# Editing a minibinder against a PX domain

The target is a PX domain-containing protein from Heterotrichida, possibly just one domain of it. The site is mostly helical, with a hydrophobic patch bordered by charged and polar side chains. A 77-residue minibinder meets it with its second and third helices.

Target sequence: MELFIPSSQQVREGGKSYYVYKVEVRFAGWKNTLEKRYSEFLELHRVMKLLRRALHSPLPHFPGQHIWKQITGGLSDEDVEERRIELQNYMQALINSECAKNSTYFPEFVNLPENIRELWRTS

Starting binder: MSSRSRFRRRLRNLLRRLRRKLRRARRGGPISREELIEIFNDAFELFRVIKRLSKRNEEDEDELLDELERVFDEELD

Structure prediction before any mutation:
């Protein structure tokens, strides 16, 4: 599986502003593009940490939340670009982890078709 | 019945089922890796269903994850 997070985009919804990250995934001739926000990656990581406890298997480092985000309501463009790179590195390592490969959560997160999931798990 | 009330009922049922599965699995000795993976994946299938039915309210999702983490902490310790 190959995964890239090539860009981010600011979204305004209901008077709130947040960033979404474009995720591109390719595997076994299938490809997909998704939009995910930071909180969705954080949710994925929380699920993977629970599997880490059960499997005693390592996870890649997850990028921090930046405590000032909770106070100021936003990241600078530089912070967002740094986060994009860190999320890409995290996801590229995660796809090779035992935690991701033993979960039903990860393939659902990237919309991996059922017919190629076993191929990915054994790759 | 409100979506929040349905969410809380479903959450309570998920947590009760998860605790029962973990306690039953522990009675025969240490839980196998394969059985833990199965129990975990079953819990997260239900988690996804509950999220979809609650229209992805962030507070409800955080609460659900907090409660799942608490159950695993309590039962696997």
């Amino acid at each position: 599986m190959e995964l890239f997070i090539p860009s981010s985009q600011q979204v305004r919804e209901g008077g709130k502003s947040y960033y979404v990250y474009k995720v591109e995934v390719r595997f076994a001739g299938w490809k997909n593009t998704l939009e995910k926000r930071y909180s969705e990656f954080l949710e994925l990581h929380r699920v993977m940490k629970l599997l880490r406890r059960a499997l005693h298997s390592p996870l890649p480092h997850f990028p921090g939340q930046h405590i000032w985000k909770q106070i100021t309501g936003g990241l600078s463009d530089e912070d967002v670009e740094e986060r994009r790179i860190e999320l890409q590195n995290y996801m590229q390592a995660l796809i090779n982890s035992e935690c991701a490969k033993n979960s039903t959560y990860f393939p659902e997160f990237v919309n991996l078709p059922e017919n190629i999931r076993e191929l990915w798990r054994t790759s | 019945m409100s979506s929040r009330s349905r969410f809380r009922r479903r959450l309570r049922n998920l947590l009760r089922r998860l605790r029962r599965k973990l306690r039953r699995a522990r009675r025969g000795g240490p839980i196998s890796r394969e059985e833990l993976i199965e129990i975990f994946n079953d819990a997260f299938e239900l988690f996804r269903v509950i999220k979809r039915l609650s229209k992805r309210n962030e507070e409800d999702e955080d609460e659900l994850l907090d409660e799942l983490e608490r159950v695993f902490d309590e039962e696997l310790d």

All structures and outcomes here are computed, not measured, with each effect inferred by comparing predicted interfaces. Each mutant is built on the best design so far and judged against it. Residues belong to the binder unless marked as the target's.

## F40→H/F44→A

On helix 2, F40 rests against target L50 and L51, and F44 against target V47 and L50. How is this mutant predicted to fare?

Far worse, with no reliable placement on the target. Both edits plausibly weaken the cover over the hydrophobic patch, though their effects cannot be separated here.

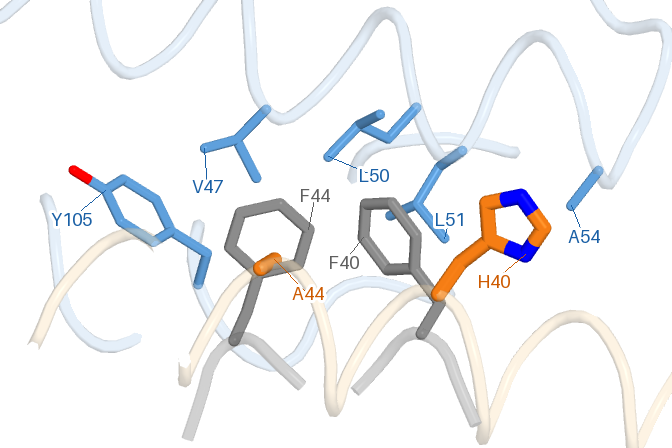
F40→H/F44→A beside target V47, L50, L51, A54 and Y105, with old side chains gray, new ones orange and target residues blue. Here and below, any dashes link polar atoms that lie close in one sampled model; the description keeps to bonds found in a majority of the models.

## R56→W/E61→D

Loop residue R56 forms a salt bridge with target E40, while E61 on helix 3 sits near the like-charged target E43. Would these edits leave predicted binding unaffected?

No, it drops. W56 finds no lasting contact and D61 remains near target E43, so the mutant seems to surrender an attraction without relieving the repulsion.

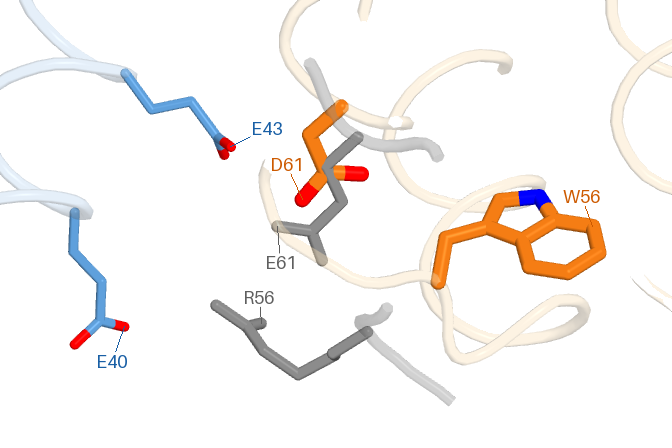
R56→W/E61→D with target E40 and E43.

## F40→H/E58→D

F40 covers target L50 and L51, and E58 on helix 3 pairs with target R37. How is the predicted favourability of binding affected?

It goes up, and both edits are carried forward. H40 keeps the leucine contacts and adds target V47, while D58 retains the salt bridge. R56 and D62 lose their bridges to target E40 and R46, so the contacts do not clearly explain the gain. Since histidine is tolerated here, F44→A probably drove the earlier loss.

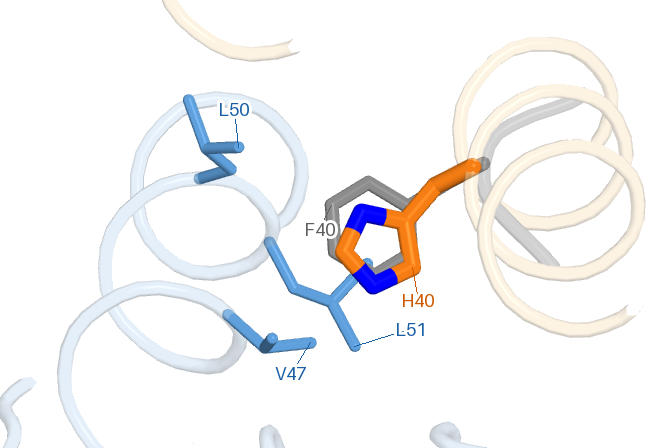
F40→H with target V47, L50 and L51.

## D58→E/F72→E

D58 pairs with target R37, and F72 on helix 3 lies against target L50. Is predicted binding diminished?

Yes, sharply, and the binder's position becomes uncertain. The starting design accommodates E58, so suspicion falls on F72→E, which puts a charge beside a leucine.

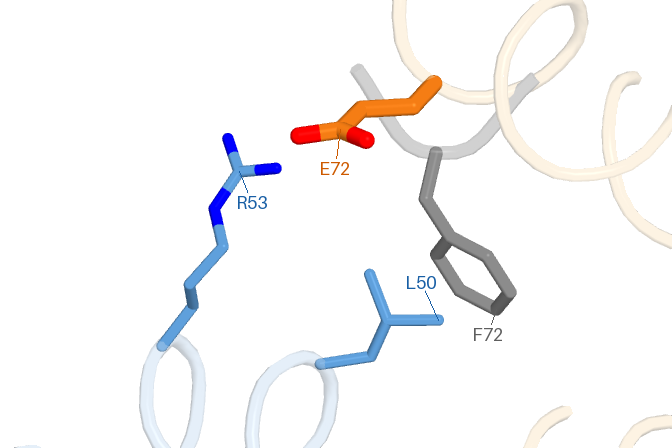
F72→E near target L50 and R53, overlaid on the earlier design's pose.

## F47→W/L65→I

F47 on helix 2 touches target E43 and Y105, and L65 on helix 3 touches target E43 and R46. How does this mutant compare in the prediction?

It does much worse, with no dependable pose. Both positions stay hydrophobic, so shape may matter: tryptophan is bulkier, and isoleucine branches closer to the backbone.

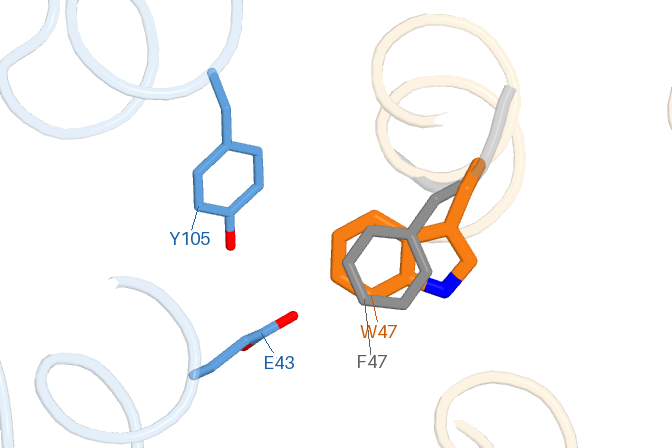
F47→W with target E43 and Y105.

## E45→Q/R48→E

On helix 2, E45 grazes target T104, while R48 lies along target Y105 and E108 and forms a salt bridge with the latter. Is binding expected to stay the same?

No, it is predicted to fall steeply. Q45 still grazes target T104. E48 touches and hydrogen-bonds to target Y105, but loses the bridge and approaches target E43. D62 regains target R46, while L65 loses target E43. Reversing a charge among acidic neighbours is the likeliest cost.

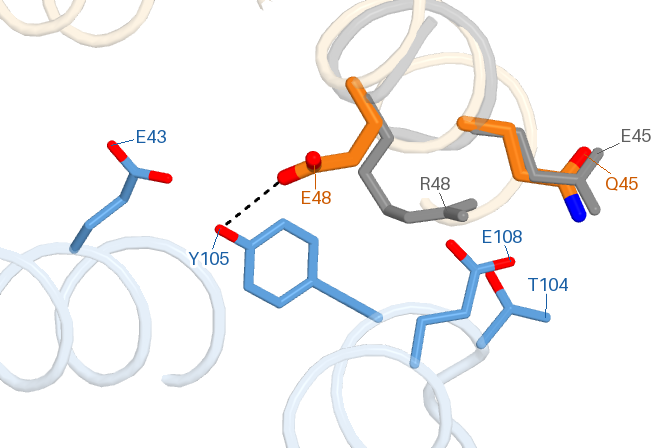
E45→Q/R48→E with target E43, T104, Y105 and E108.

## E61→I/F72→Y

E61 now has no consistent target contact, and F72 leans on target L50. What happens to the modelled favourability of binding?

It rises, and both edits are kept. I61 settles against target E43, Y72 stays on target L50, and D62 recovers its bridge to target R46. Trading an acid for a hydrocarbon beside a glutamate plausibly helps, but the tyrosine may contribute too.

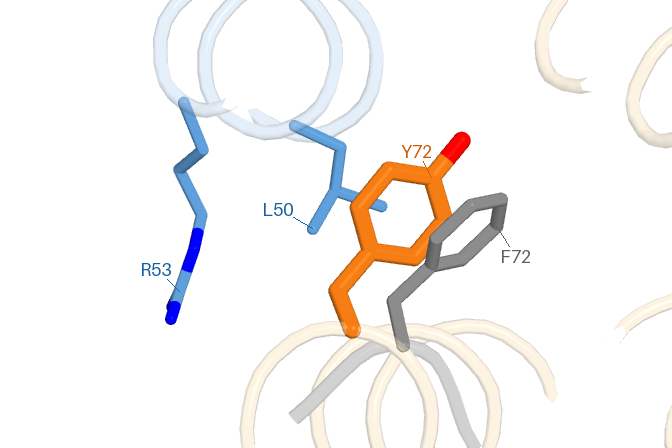
F72→Y with target L50 and R53.

## D58→S/L65→V

D58 now only brushes target R37 and S39, while L65 rests against target E43 and R46. Does predicted binding weaken?

Yes, greatly, and no convincing complex emerges. With D58 contributing little contact, the shorter, differently branched valine is the stronger suspect.

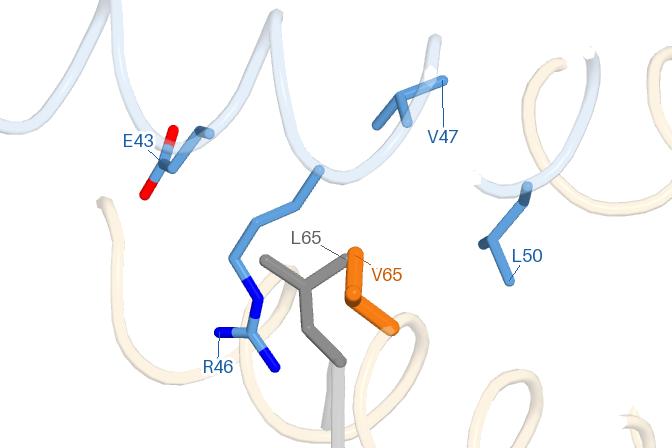
L65→V with target E43, R46, V47 and L50.

## L65→S/D73→K

L65 contacts target E43 and R46, and D73, farther along helix 3, pairs with target R53. How is this mutant expected to fare?

Far worse, with its placement unresolved. Serine gives up leucine's nonpolar bulk, and lysine sets a positive charge near an arginine. Either could hurt.

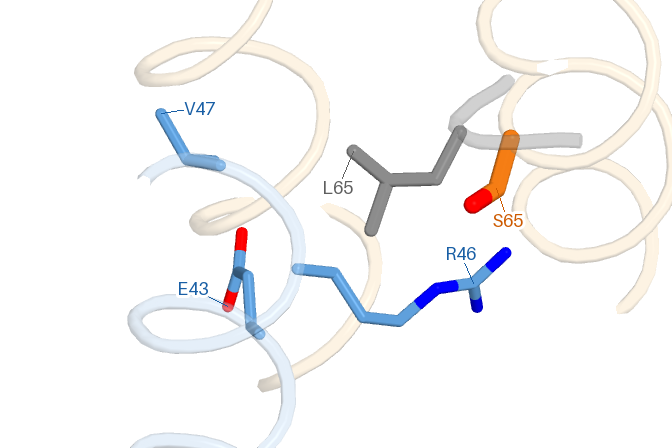
L65→S near target E43, R46 and V47, superimposed on the earlier design's pose.

## R48→F/D62→W

R48 lies along target Y105 and E108, and D62 on helix 3 bridges to target R46. Would predicted binding be unchanged?

No, it declines. F48 keeps the same neighbours, W62 spreads over target S39, L42, E43 and R46, and F44 reaches target Y105. However, the bridge disappears and I61 leaves target E43. Extra aromatic contact apparently cannot replace complementary charge here.

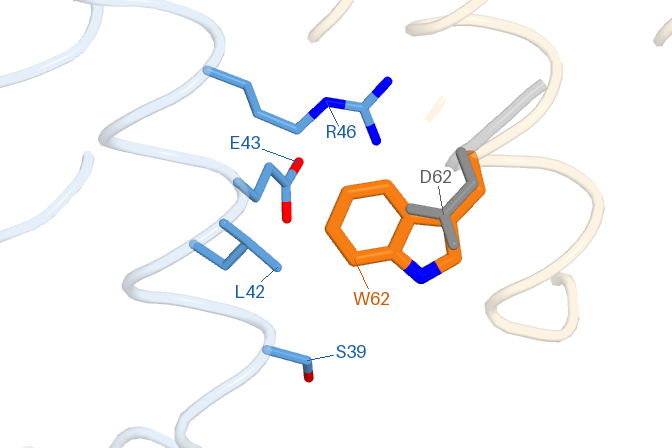
D62→W with target S39, L42, E43 and R46.

## F44→A/L68→R

F44 covers target V47 and L50, while L68 on helix 3 just skims target L50. How does the computed favourability of binding respond?

It plunges, leaving no trustworthy pose. Alanine again removes the ring from the hydrophobic patch, although an arginine near that patch could also be costly.

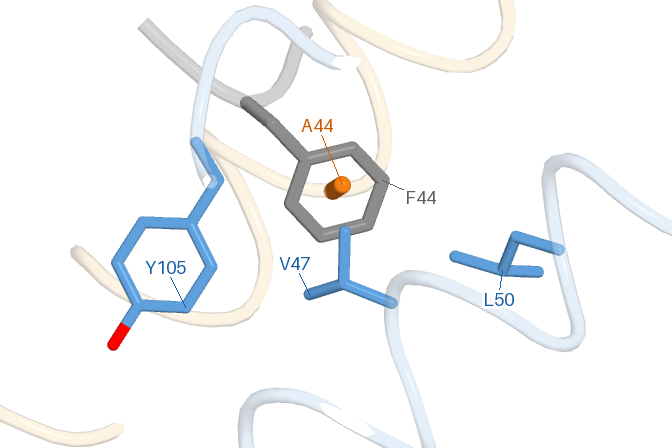
F44→A with target V47, L50 and Y105.

## E45→N/F47→W

E45 lightly touches target T104, and F47 sits against target E43 and Y105. Is modelled binding reduced?

Yes, severely, and the binder cannot be placed with confidence. F47→W has now accompanied this result with different partner edits, suggesting too little room for the larger ring.

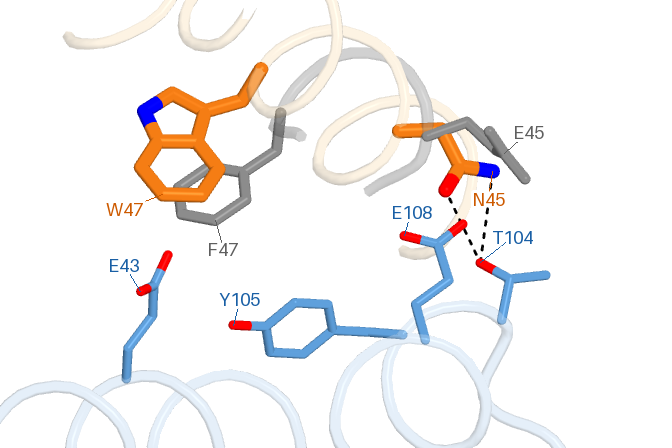
E45→N/F47→W with target E43, T104, Y105 and E108.

## L36→A/R48→K

On helix 2, L36 meets target A54, and R48 meets target Y105 and E108. How does this mutant fare in the prediction?

It fares worse. A36 hardly reaches target A54, and K48 bridges to target E108 but leaves target Y105. That tyrosine gains contact with F44 and a hydrogen bond with K51, while E45 nears the like-charged target E108. Lost packing at either edited position may outweigh the gains.

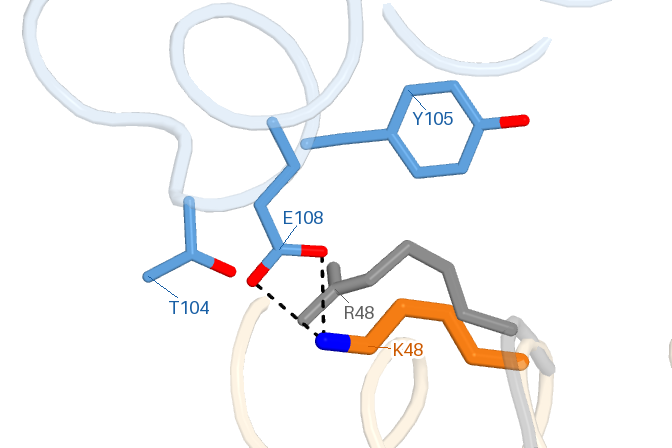
R48→K with target T104, Y105 and E108.

## F44→Q/D73→I

F44 lies over target V47 and L50, and D73 pairs with target R53. Would binding be expected to hold steady?

No, the prediction is far poorer, with no settled pose. Glutamine brings a polar amide to a hydrophobic surface, and isoleucine cannot form the salt bridge, so both may contribute.

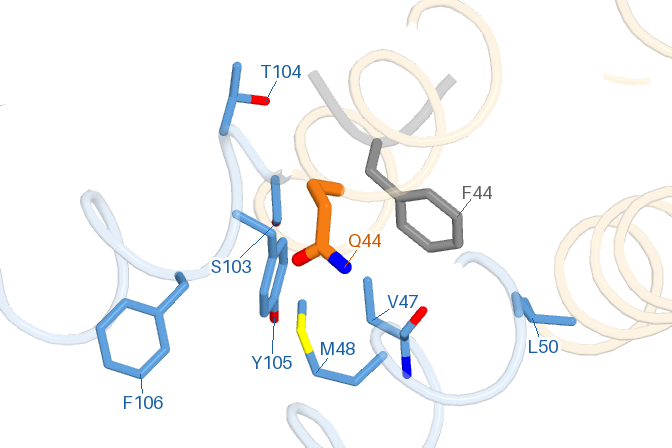
F44→Q near target V47, L50 and Y105, placed on the earlier design's pose.

## Y72→M/D73→K

Y72 touches target L50, and its neighbour D73 bridges to target R53. How is the predicted favourability of binding affected?

It goes down. M72 makes no stable contact, and K73 touches target R53 without a bridge. H40 gains target A54 and F44 gains target L51 and Y105, apparently without compensating. Because the pose survives D73→K here, L65→S was probably the larger problem in their shared mutant.

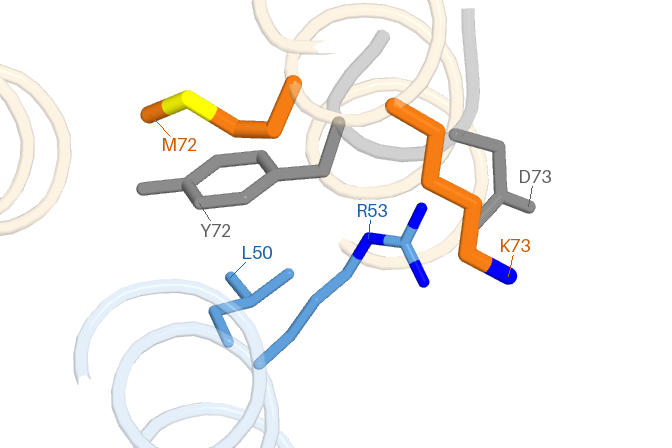
Y72→M/D73→K with target L50 and R53.

## R33→Q/K51→R

On helix 2, R33 touches target L55, hydrogen-bonds to its backbone and bridges to target E98. K51 touches and pairs with target E43. Is predicted binding diminished?

No, it is about the same, and the best design so far stands. Q33 keeps the interactions with target L55 but loses the bridge, while R51 still pairs with target E43. R48 gains a bridge to target E108, and Y72 a backbone hydrogen bond with target R53. The bridge to target E98 may be dispensable, or these gains may offset its loss.

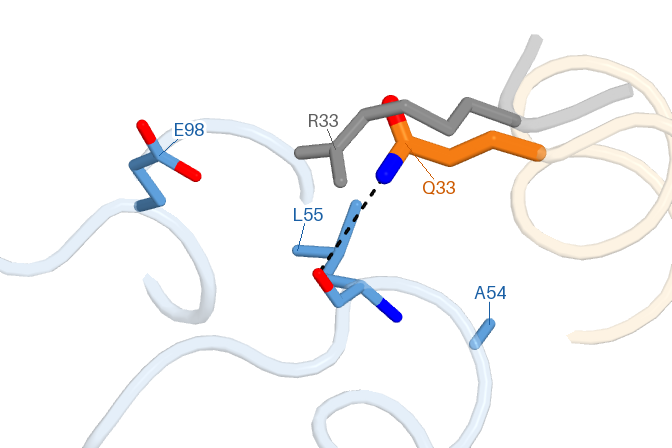
R33→Q with target A54, L55 and E98.

## F44→L/Y72→Q

F44 contacts target V47 and L50, and Y72 also contacts target L50. How is this mutant predicted to compare?

It is much worse, and its docking is uncertain. Both rings leave target L50 at once, so whether leucine alone could serve at position 44 remains open.

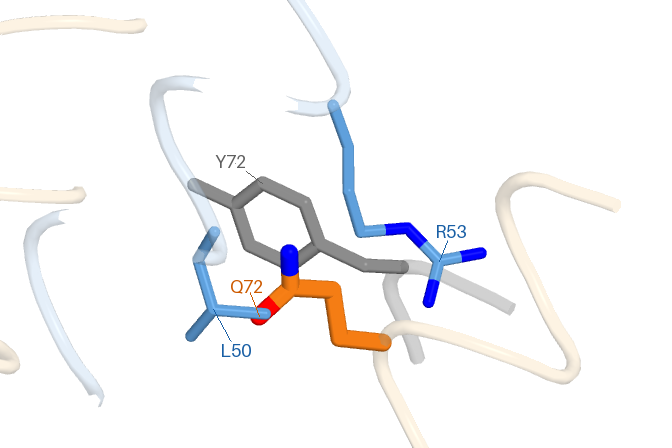
Y72→Q near target L50 and R53, overlaid on the earlier design's pose.

## L65→F/E69→K

L65 rests against target E43 and R46. One helical turn away, E69 bridges to target R46 and touches target L50. Would these edits leave modelled binding unaffected?

No, it drops heavily, and no reliable arrangement is found. Phenylalanine may crowd the space that leucine fills, and lysine should repel target R46.

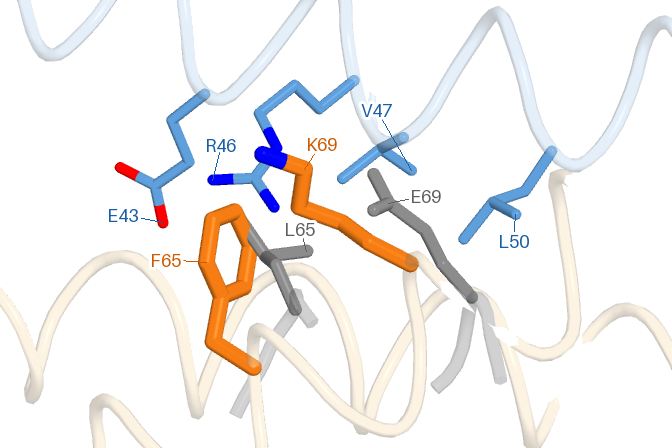
L65→F/E69→K near target E43, R46, V47 and L50, superimposed on the earlier design's pose.

## N41→D/Y72→R

N41 on helix 2 nestles against target S103 and T104, hydrogen-bonding to the backbone of target N102 and T104 and to the latter's side chain. Y72 touches target L50. What happens to the expected favourability of binding?

It falls sharply, with no credible pose. Aspartate lacks asparagine's hydrogen-bond donor, and arginine brings positive charge near target L50 and R53. Either could be responsible.

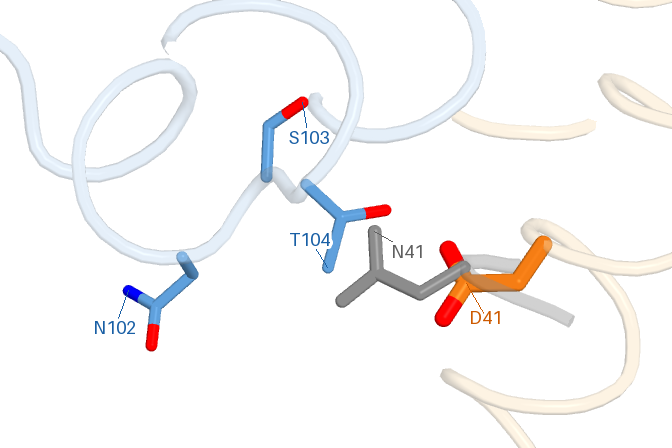
N41→D near target N102, S103 and T104, placed on the earlier design's pose.

## The resulting design

The best design overall carries F40→H/E58→D/E61→I/F72→Y. It is predicted to bind far better than the starting binder, and its interface is modelled with confidence.

Final binder: MSSRSRFRRRLRNLLRRLRRKLRRARRGGPISREELIEIHNDAFELFRVIKRLSKRNDEDIDELLDELERVYDEELD

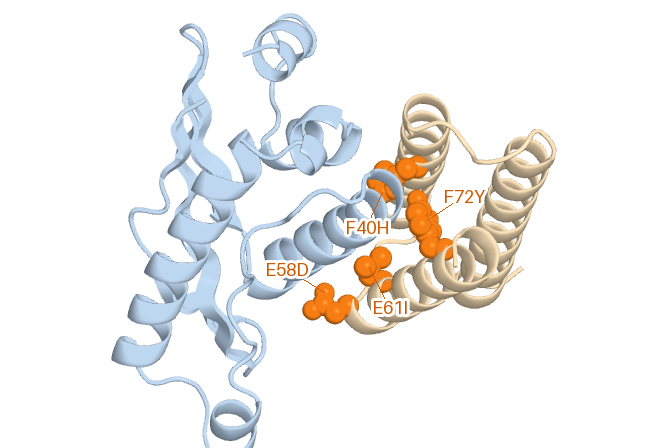
The whole final complex, with the target pale blue, the binder pale orange and side chains that differ from the start as orange spheres.

## What this target wants

Every mutant carries paired edits, so preferences at single positions are inferences. The predictions favor rings around target V47, L50 and L51: phenylalanine at binder position 44, histidine or phenylalanine at 40, and tyrosine or phenylalanine at 72. L36 and I37 extend this packing to target A54 and L55.

Beside target E43, shape seems to matter. The predictions favor F47 over tryptophan, and L65 over smaller, larger or differently branched residues. An uncharged isoleucine suits position 61.

Around the edges, they favor acids at 62, 66 and 69 facing target R46, and at 73 facing target R53. Arginine suits position 48, near target Y105 and E108, and a basic residue suits 51, opposite target E43. The amide of N41 supplies hydrogen bonds around target N102 and T104, while position 33 appears more forgiving.

The changes to avoid, on these predictions, are removing the rings at 44 or 72, reshaping 47 or 65, reversing complementary charges, and trading a salt bridge for bulk alone.